# Designing a minibinder against Hypoxic response protein 1

The most distinctive residue of this site on Hypoxic response protein 1 is an arginine, which the binder surrounds with backbone hydrogen bonds, nonpolar side chains and a salt bridge. Beside it, the target offers a patch of aromatic rings and prolines with an acidic edge. All structures and binding effects described here come from computation, not measurement.

Target sequence: MTRRIREVMSPGAVAVEPMTTVERAALLMREHDIGDVLVAYDCDLFGVLTDRDIVVRTLAAGLDPHTTTVGRVCSRPPVLTLTPEDTTDHAVELMRRHGLRRLPVVEHGGCPVGFISLGDLAAVEDPHSALAEISAARPNH

Starting binder, 64 residues: MSDELFELLNPEEQKFFKKHPDLWKKYQKLVKRHEQELKITEEEIEKIFIDFHKIKKLIRKESQ

Predicted structure:
């Protein structure tokens, strides 16, 4: 059964401009209890910044989060995205192919409108069928 | 140049860059500069994102 991303996505996303500091982004992650923010200006999405990026690409790289911008350490452009009109099958294929667990959803003009995760996709697939596929694919134990 | 980078673009972006190979080359240079984040200044990062935004505006305009 094929569904559209708009039917299953998590609407809304916290976004910051590329010149926002890493410290400010971390505060937003805490305030909203989220692990990633979009890096966008106007309706143009440029990247995604995760809490892992803050640890690995900022702190471990010896950069100061008070002065380092999210544009410097966010995900490498281009950003893989979906539209609300894409199918769930396409979303699963992109996530599998690129080892991703979440993708931003953008309107056809580029404006970010949400996120979709593997969890969102799993919740709408038949749990009985997903479990059956997992059981059939598993080695005996 | 890089087929892997091109494949990451959405269909509208791919169509645009096929028509504008000069902008495709500029885009690839911006991505490569961004990859060197530890070796460039915050002023350079700002310039990179201004140019990214400029290219994205052209893509959006042509797609309408």
């Amino acid at each position: 059964m094929t569904r559209r991303i708009r039917e299953v996505m998590s609407p809304g996303a916290v976004a910051v401009e590329p010149m926002t500091t890493v410290e400010r982004a971390a505060l937003l992650m805490r305030e909203h209890d989220i692990g990633d923010v979009l890096v966008a200006y106007d309706c143009d999405l440029f990247g995604v910044l995760t809490d892992r990026d803050i640890v690995v690409r900022t702190l471990a790289a010896g950069l100061d989060p008070h002065t380092t911008t999210v544009g410097r350490v966010c995900s490498r452009p281009p950003v893989l995205t979906l539209t609300p009109e894409d199918t769930t099958d396409h979303a699963v294929e992109l996530m599998r192919r690129h080892g991703l667990r979440r993708l931003p959803v953008v309107e056809h003009g580029g404006c970010p409108v949400g996120f979709i995760s593997l969890g969102d996709l799993a919740a709408v697939e038949d749990p009985h069928s997903a479990l059956a596929e997992i059981s059939a694919a598993r080695p005996n134990h | 140049m890089s087929d892997e980078l091109f494949e990451l673009l959405n269909p509208e972006e791919q169509k645009f860059f096929k028509k504008h190979p000069d902008l495709w080359k500029k885009y690839q240079k911006l991505v490569k500069r961004h990859e060197q984040e530890l070796k460039i200044t915050e002023e350079e990062i700002e310039k990179i994102f201004i140019d990214f935004h400029k290219i994205k505006k052209l893509i959006r305009k042509e797609s309408q």

That arginine is target Arg72, and it meets the binder's third helix, fourth helix and the loop between them. Helix 4 continues across target Phe46 toward Asp44, while helix 1 rests against target Pro78. Each trial modifies the current lead, meaning the best design up to that point.

## The surroundings of target Arg72

The first trial is Ile40→Arg, in the binder's connecting loop, where Ile40 hydrogen-bonds to target Arg72 through its backbone. For this variant, predicted affinity declines sharply, and the change is dropped. No reliable bound pose emerges. A backbone bond needs no particular side chain, so the likely trouble is placing a positive charge near the target's arginine.

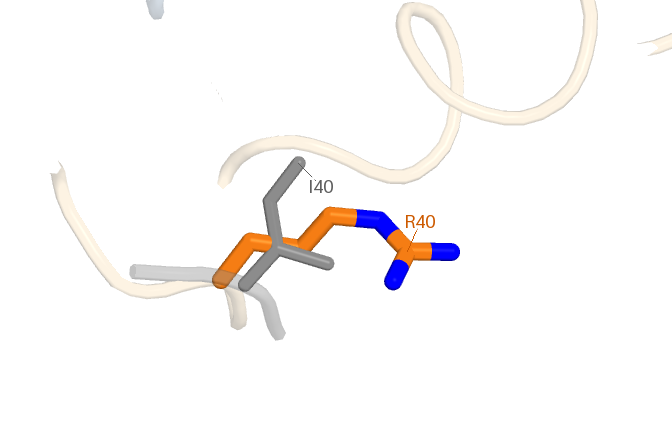
Ile40→Arg, with the old side chain gray and the new one orange; target residues are blue in the close-ups, but none is near enough to appear here. Here and below, any dashes link polar atoms that lie close in one sampled model; the text goes by what most predictions agree on, which may be fewer bonds.

Next comes Glu42→Asn/Phe52→Ile, both on helix 4. Binder Glu42 forms a salt bridge with target Arg72, hydrogen-bonds to the side chain and backbone of Thr69, and touches Thr68. Binder Phe52 lies against target Phe46 and Pro77. This binder is predicted to bind more weakly than the current lead and is set aside. Its placement is uncertain. Asparagine lacks the charge and isoleucine the broad ring, and either loss could be responsible.

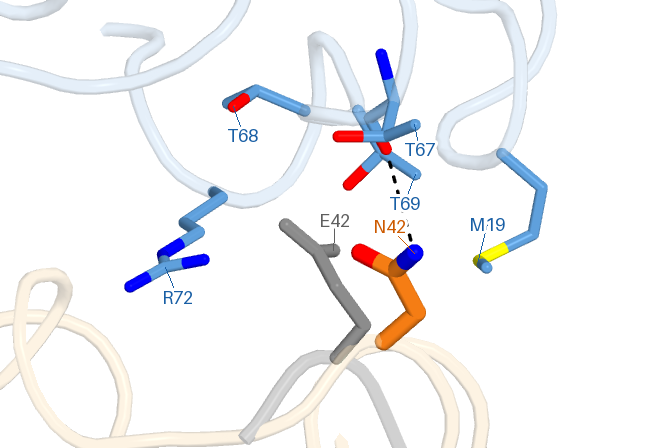
Glu42→Asn beside target Met19, Thr67, Thr68, Thr69 and Arg72.

Leu8→Met/Leu38→Phe alters two nonpolar contacts. Binder Leu8 touches target Pro78 and Leu80, while binder Leu38 touches target Ala61 and Leu63 and bonds to Arg72 through its backbone. The computed outcome is no real change in binding, so the lead stays. Met8 keeps only Leu80, and Phe38 keeps its nonpolar partners. The backbone bonds from binder positions 38 and 40 to Arg72 disappear, while binder Tyr27 settles against target Pro78. Gains and losses may roughly cancel.

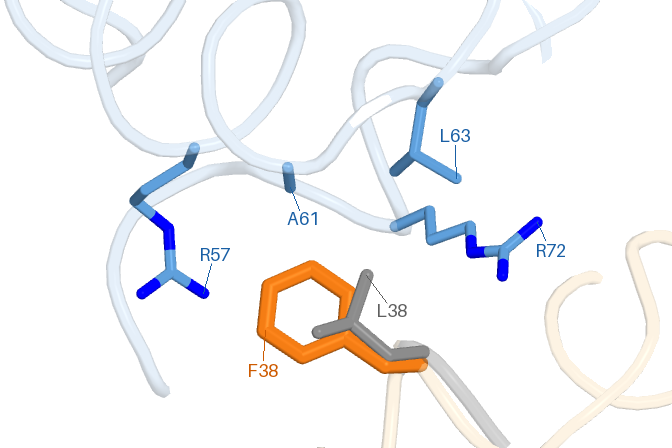
Leu38→Phe among target Arg57, Ala61, Leu63 and Arg72.

Glu42→Tyr changes only the binder glutamate that links target Thr69 and Arg72. The binder bearing it is expected to engage the target far less tightly than the current lead does, and is discarded. There is no dependable pose to inspect. A compact carboxylate can accept hydrogen bonds while pairing with arginine, and a bulky neutral ring probably cannot do both jobs.

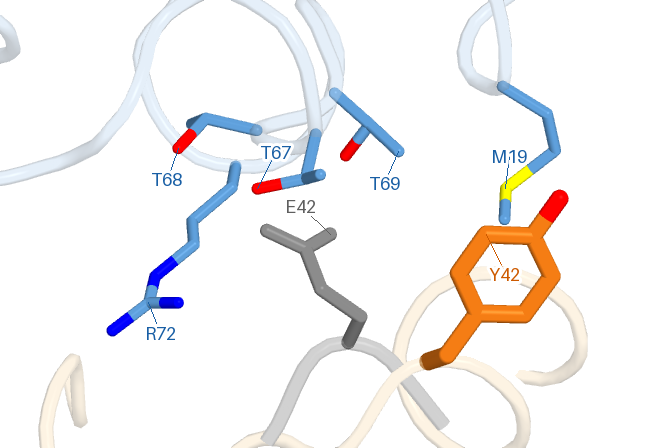
Glu42→Tyr beside target Met19, Thr67, Thr68, Thr69 and Arg72.

Ile40→Lys returns to the binder loop residue whose backbone bonds to target Arg72. Predicted affinity falls steeply for this variant, so isoleucine stays. The complex cannot be placed with confidence. Two different cations now give the same result, which supports charge repulsion, although a disturbed loop shape is also possible.

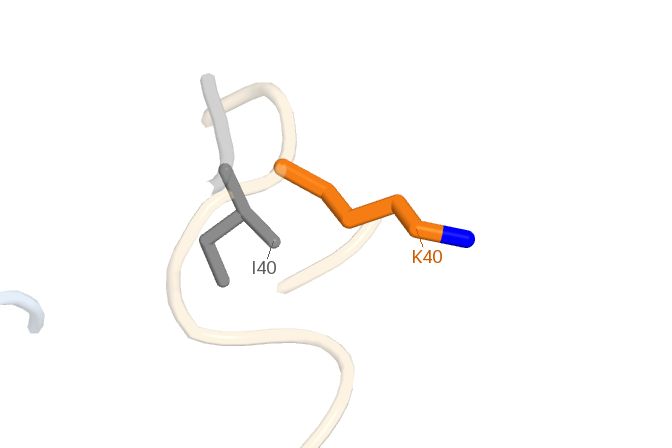
Ile40→Lys, with no target residue close enough to be drawn.

## The target's proline-rich loop and His108

Tyr27→Leu/Glu35→Ala changes helix 3. Binder Tyr27 only grazes target Pro77 and Pro78, whereas binder Glu35 lies along target Arg76 and forms a salt bridge with it. This binder is modelled as binding much more weakly than the current lead, and neither change is kept. No clear binding mode appears. Alanine cannot make the salt bridge, but the tyrosine may also support the binder's fold, so the cause remains open.

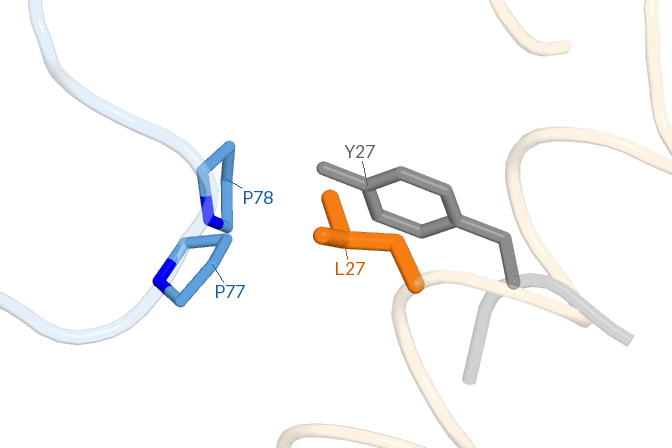
Tyr27→Leu, overlaid on the earlier design's pose, near target Pro77 and Pro78.

Glu12→Ile replaces a helix 2 residue that touches and hydrogen-bonds to target His108. The predicted outcome is essentially unchanged binding, and the lead keeps glutamate. Ile12 merely brushes the histidine. The lost bond was probably worth little, as is common for exposed polar groups that water can satisfy equally well.

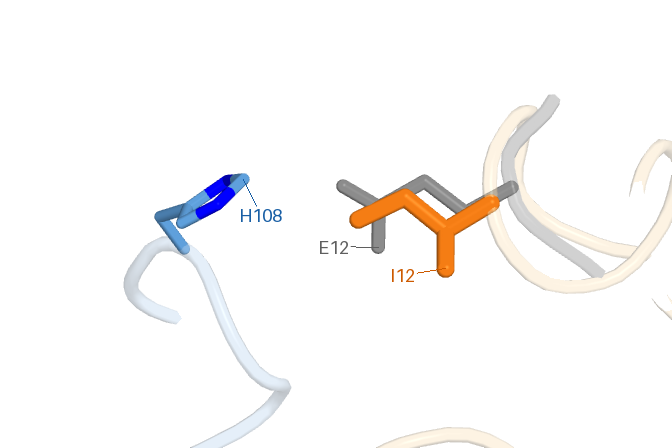
Glu12→Ile next to target His108.

## Along helix 4

Glu42→Trp/His53→Glu changes the binder's partner for target Thr69 and Arg72, along with a histidine that touches target Tyr41 and Phe46 and hydrogen-bonds to Asp44. This variant is predicted to hold the target far less tightly than the current lead and is dropped. Its pose is unresolved. Tryptophan plausibly shares tyrosine's problem at position 42, and Glu53 would bring a negative charge up to the target's aspartate.

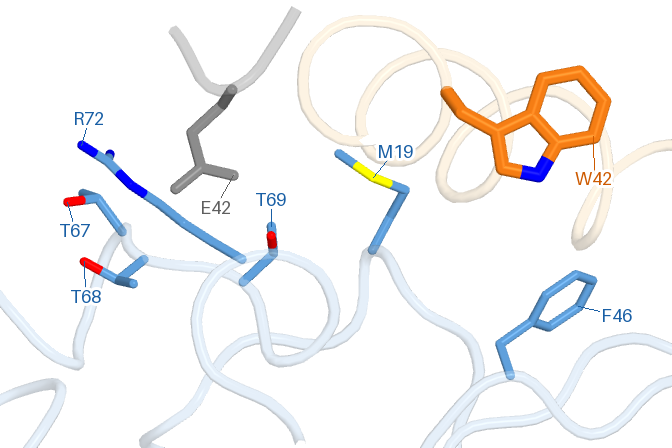
Glu42→Trp, overlaid on the earlier design's pose, with target residues including Met19, Phe46, Thr69 and Arg72.

In Ile45→His/Arg60→Lys, the binder's isoleucine starts out against target Gly71 and Arg72, while its arginine forms a salt bridge with target Asp44 and touches Gly109. Computed affinity declines, leaving the lead as it was. Without a trustworthy pose, the reasons are tentative. Histidine is more polar and differently shaped than isoleucine, and lysine keeps arginine's charge but has less reach.

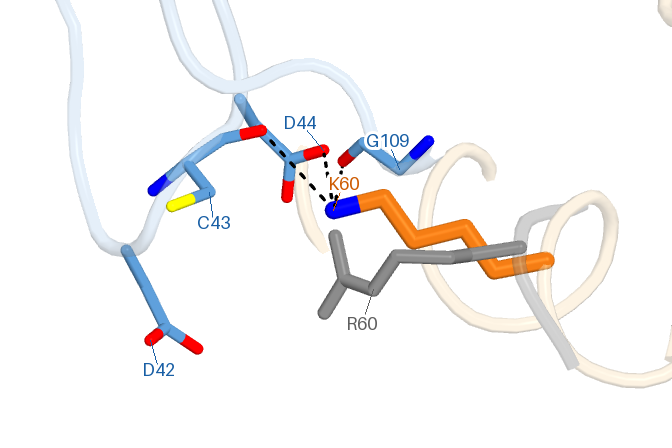
Arg60→Lys near target Asp42, Cys43, Asp44 and Gly109.

## The helix 3 face

Glu37→Ala shortens a binder residue that forms a salt bridge with target Arg57, touches Arg72 and bonds to it through the backbone. This binder is predicted to bind much more strongly than the current lead, and it becomes the new lead. Ala37 retains the contacts with Arg72 but gives up the salt bridge, and binder Leu38 loses contact with target Ala61. The contacts do not explain the gain. Alanine may stabilize the helix or relieve crowding, so a salt bridge in a model is not proof of a useful residue.

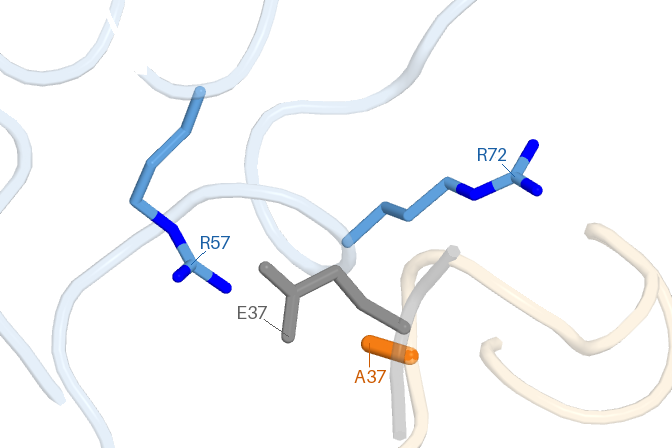
Glu37→Ala beside target Arg57 and Arg72.

His34→Ser is made with Ala37 in place. Binder His34 hydrogen-bonds to the backbone of target Gly71 and rests against Pro77. The outcome is a large predicted loss of binding, so histidine stays. Ser34 only skims target Arg76 and Pro77. Binder Glu35 also loses its salt bridge to Arg76, and binder Glu42 its bond to the target Thr69 backbone. Serine appears too short to reach Gly71, and the histidine may help keep neighbouring contacts aligned.

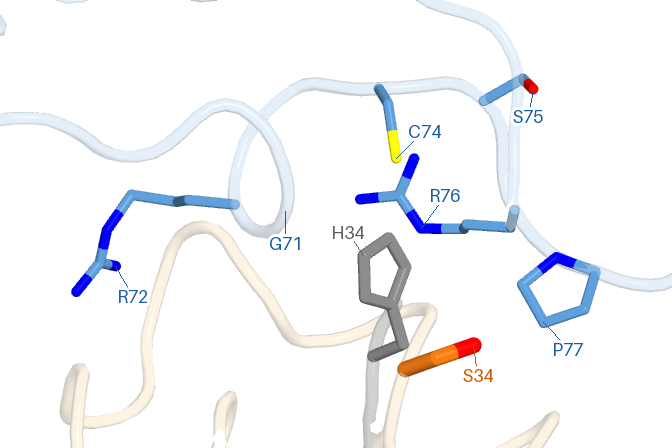
His34→Ser facing target Gly71, Arg72, Cys74, Ser75, Arg76 and Pro77.

## The aromatic patch and its borders

Phe49→Trp enlarges a binder ring that sits against target Pro18, Phe46 and Gly71. The binder bearing it is expected to engage the target less tightly than the current lead does, and is not kept. Trp49 retains those partners, adds target Cys74 and Pro77, and hydrogen-bonds to the Gly71 backbone. Meanwhile, binder His34 shifts from Pro77 toward Cys74 and Arg76. The larger ring may compete with the histidine for space, outweighing its extra contacts.

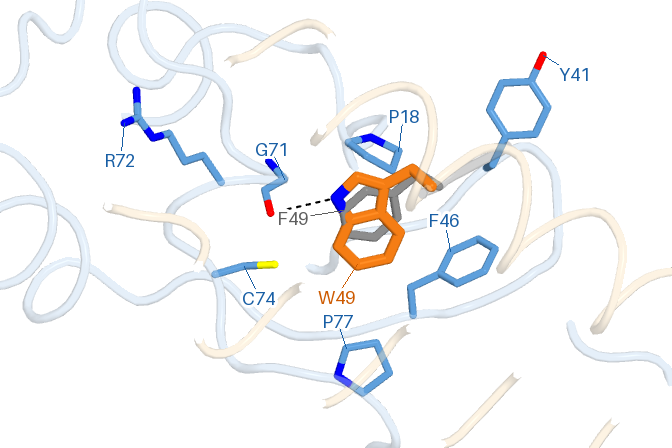
Phe49→Trp among target residues including Pro18, Phe46, Gly71, Cys74 and Pro77.

Lys56→Thr/Arg60→Ala changes the far end of helix 4. Binder Lys56 touches target Asp44 and Phe46 and bonds to the Leu45 backbone, while binder Arg60 pairs with Asp44 and touches Gly109. Predicted affinity drops sharply, and the pair is rejected. No convincing complex results. Removing both positive charges beside the target's acidic edge is a likely cause, though their separate contributions are unknown.

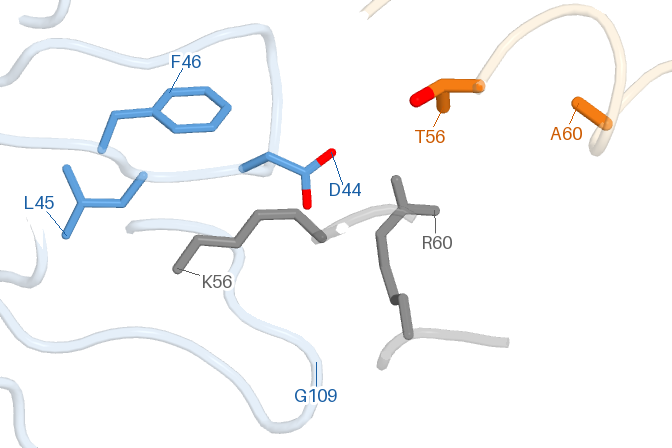
Lys56→Thr/Arg60→Ala, overlaid on the earlier design's pose, with target Asp44, Leu45, Phe46 and Gly109.

Ile40→Tyr puts a ring on the binder loop residue that offers its backbone to target Arg72. This binder is computed to bind about as strongly as the current lead, which stays. Tyr40 preserves the backbone bond. Tolerance of a large neutral residue suggests that charge was the problem with arginine and lysine, although those were tried before Ala37 was present.

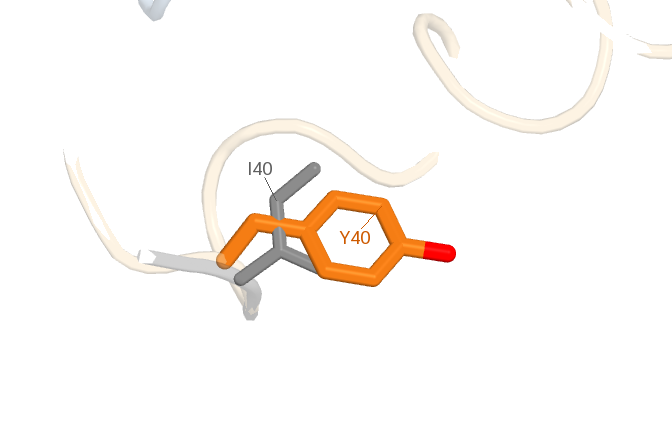
Ile40→Tyr, with no target residue within drawing range.

Ile50→Leu changes a helix 4 residue that has no consistent target contact. The outcome is a predicted gain in binding, and Leu50 joins Ala37 in the lead. The leucine reaches target Tyr41, while binder Leu38 trades its backbone bond to target Arg72 for packing against it. Leucine branches farther from the backbone than isoleucine, which probably suits both the helix and the approach to the tyrosine ring.

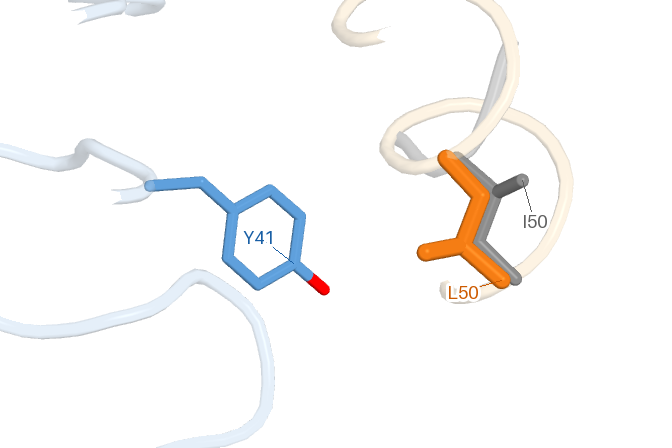
Ile50→Leu next to target Tyr41.

Phe49→Trp is then tried beside Leu50, again replacing the binder ring that covers target Pro18, Phe46 and Gly71. This variant is modelled as engaging the target far less tightly than the current lead, so phenylalanine remains. Trp49 makes the same extra contacts as before, and binder His34 again leaves target Pro77. This time Leu50 also loses target Tyr41, which may explain the larger penalty.

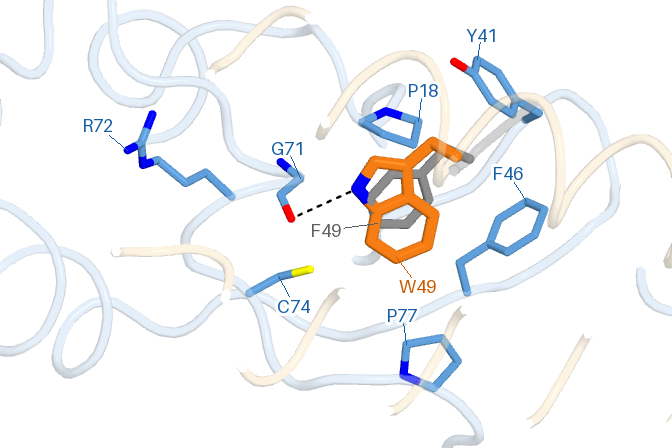
Phe49→Trp with target residues including Pro18, Tyr41, Phe46, Gly71 and Pro77.

## The flanks at target Arg57 and Asp44

Ala37→Ser/Lys56→Met changes two distant spots. Binder Ala37 touches target Arg72 and bonds to it through the backbone, while binder Lys56 contacts target Asp44, Phe46 and the Leu45 backbone. For this variant, predicted affinity improves, and both changes are kept. Ser37 adds hydrogen bonds to target Arg57 and the Arg72 backbone, whereas Met56 retains only contact with Asp44. Binder His34 gains target Phe46 as it leaves Pro77, and binder Leu38 moves against Arg57. The small hydroxyl is a plausible source of the gain, but neither change was tried alone.

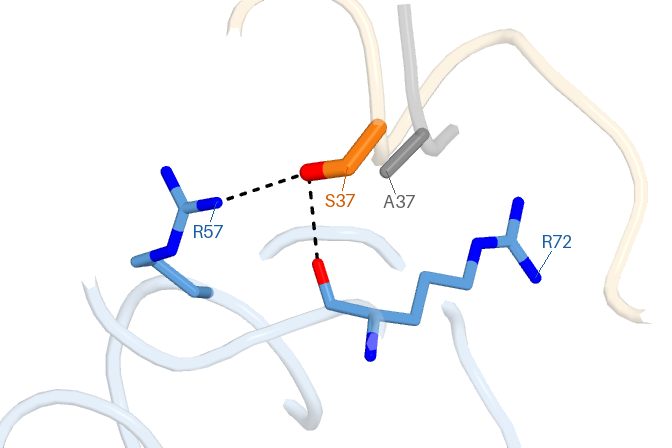
Ala37→Ser beside target Arg57 and Arg72.

## What this target wants from a binder

The best design overall carries Glu37→Ser/Ile50→Leu/Lys56→Met relative to the start. It is predicted to bind far better than the starting binder, with a confidently modelled interface.

Final sequence: MSDELFELLNPEEQKFFKKHPDLWKKYQKLVKRHEQSLKITEEEIEKIFLDFHKIMKLIRKESQ

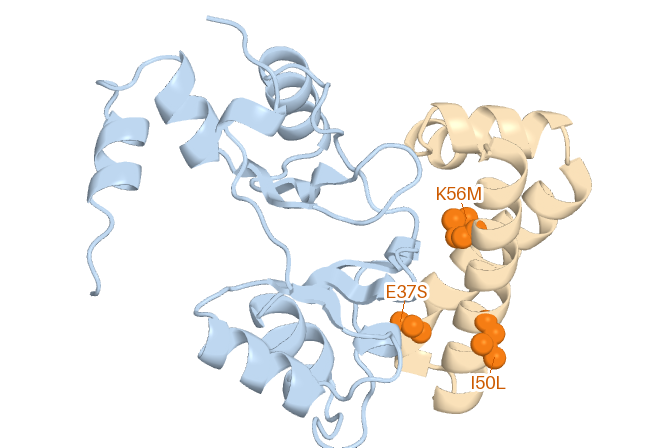
The whole final complex, with the target pale blue, the binder pale orange and the side chains that differ from the start as orange spheres.

Around target Arg72, the predictions favor glutamate at binder position 42, histidine at 34 to reach the target Gly71 backbone, and a small residue such as alanine or serine at 37. On the aromatic patch, they favor phenylalanine at binder position 49 and leucine at 50, against target Tyr41. Binder Tyr27, Glu35, Ile45, Phe52, His53 and Arg60 are sensible to retain, though the evidence comes only from paired changes. Binder positions 8, 12 and 38 look more tolerant, and 56 accepts methionine alongside Ser37 and Arg60.

The predictions argue against a positive charge at binder position 40, a bulky aromatic at 42, shortening 34 to serine, tryptophan at 49, and removing the positive charges at 56 and 60 together.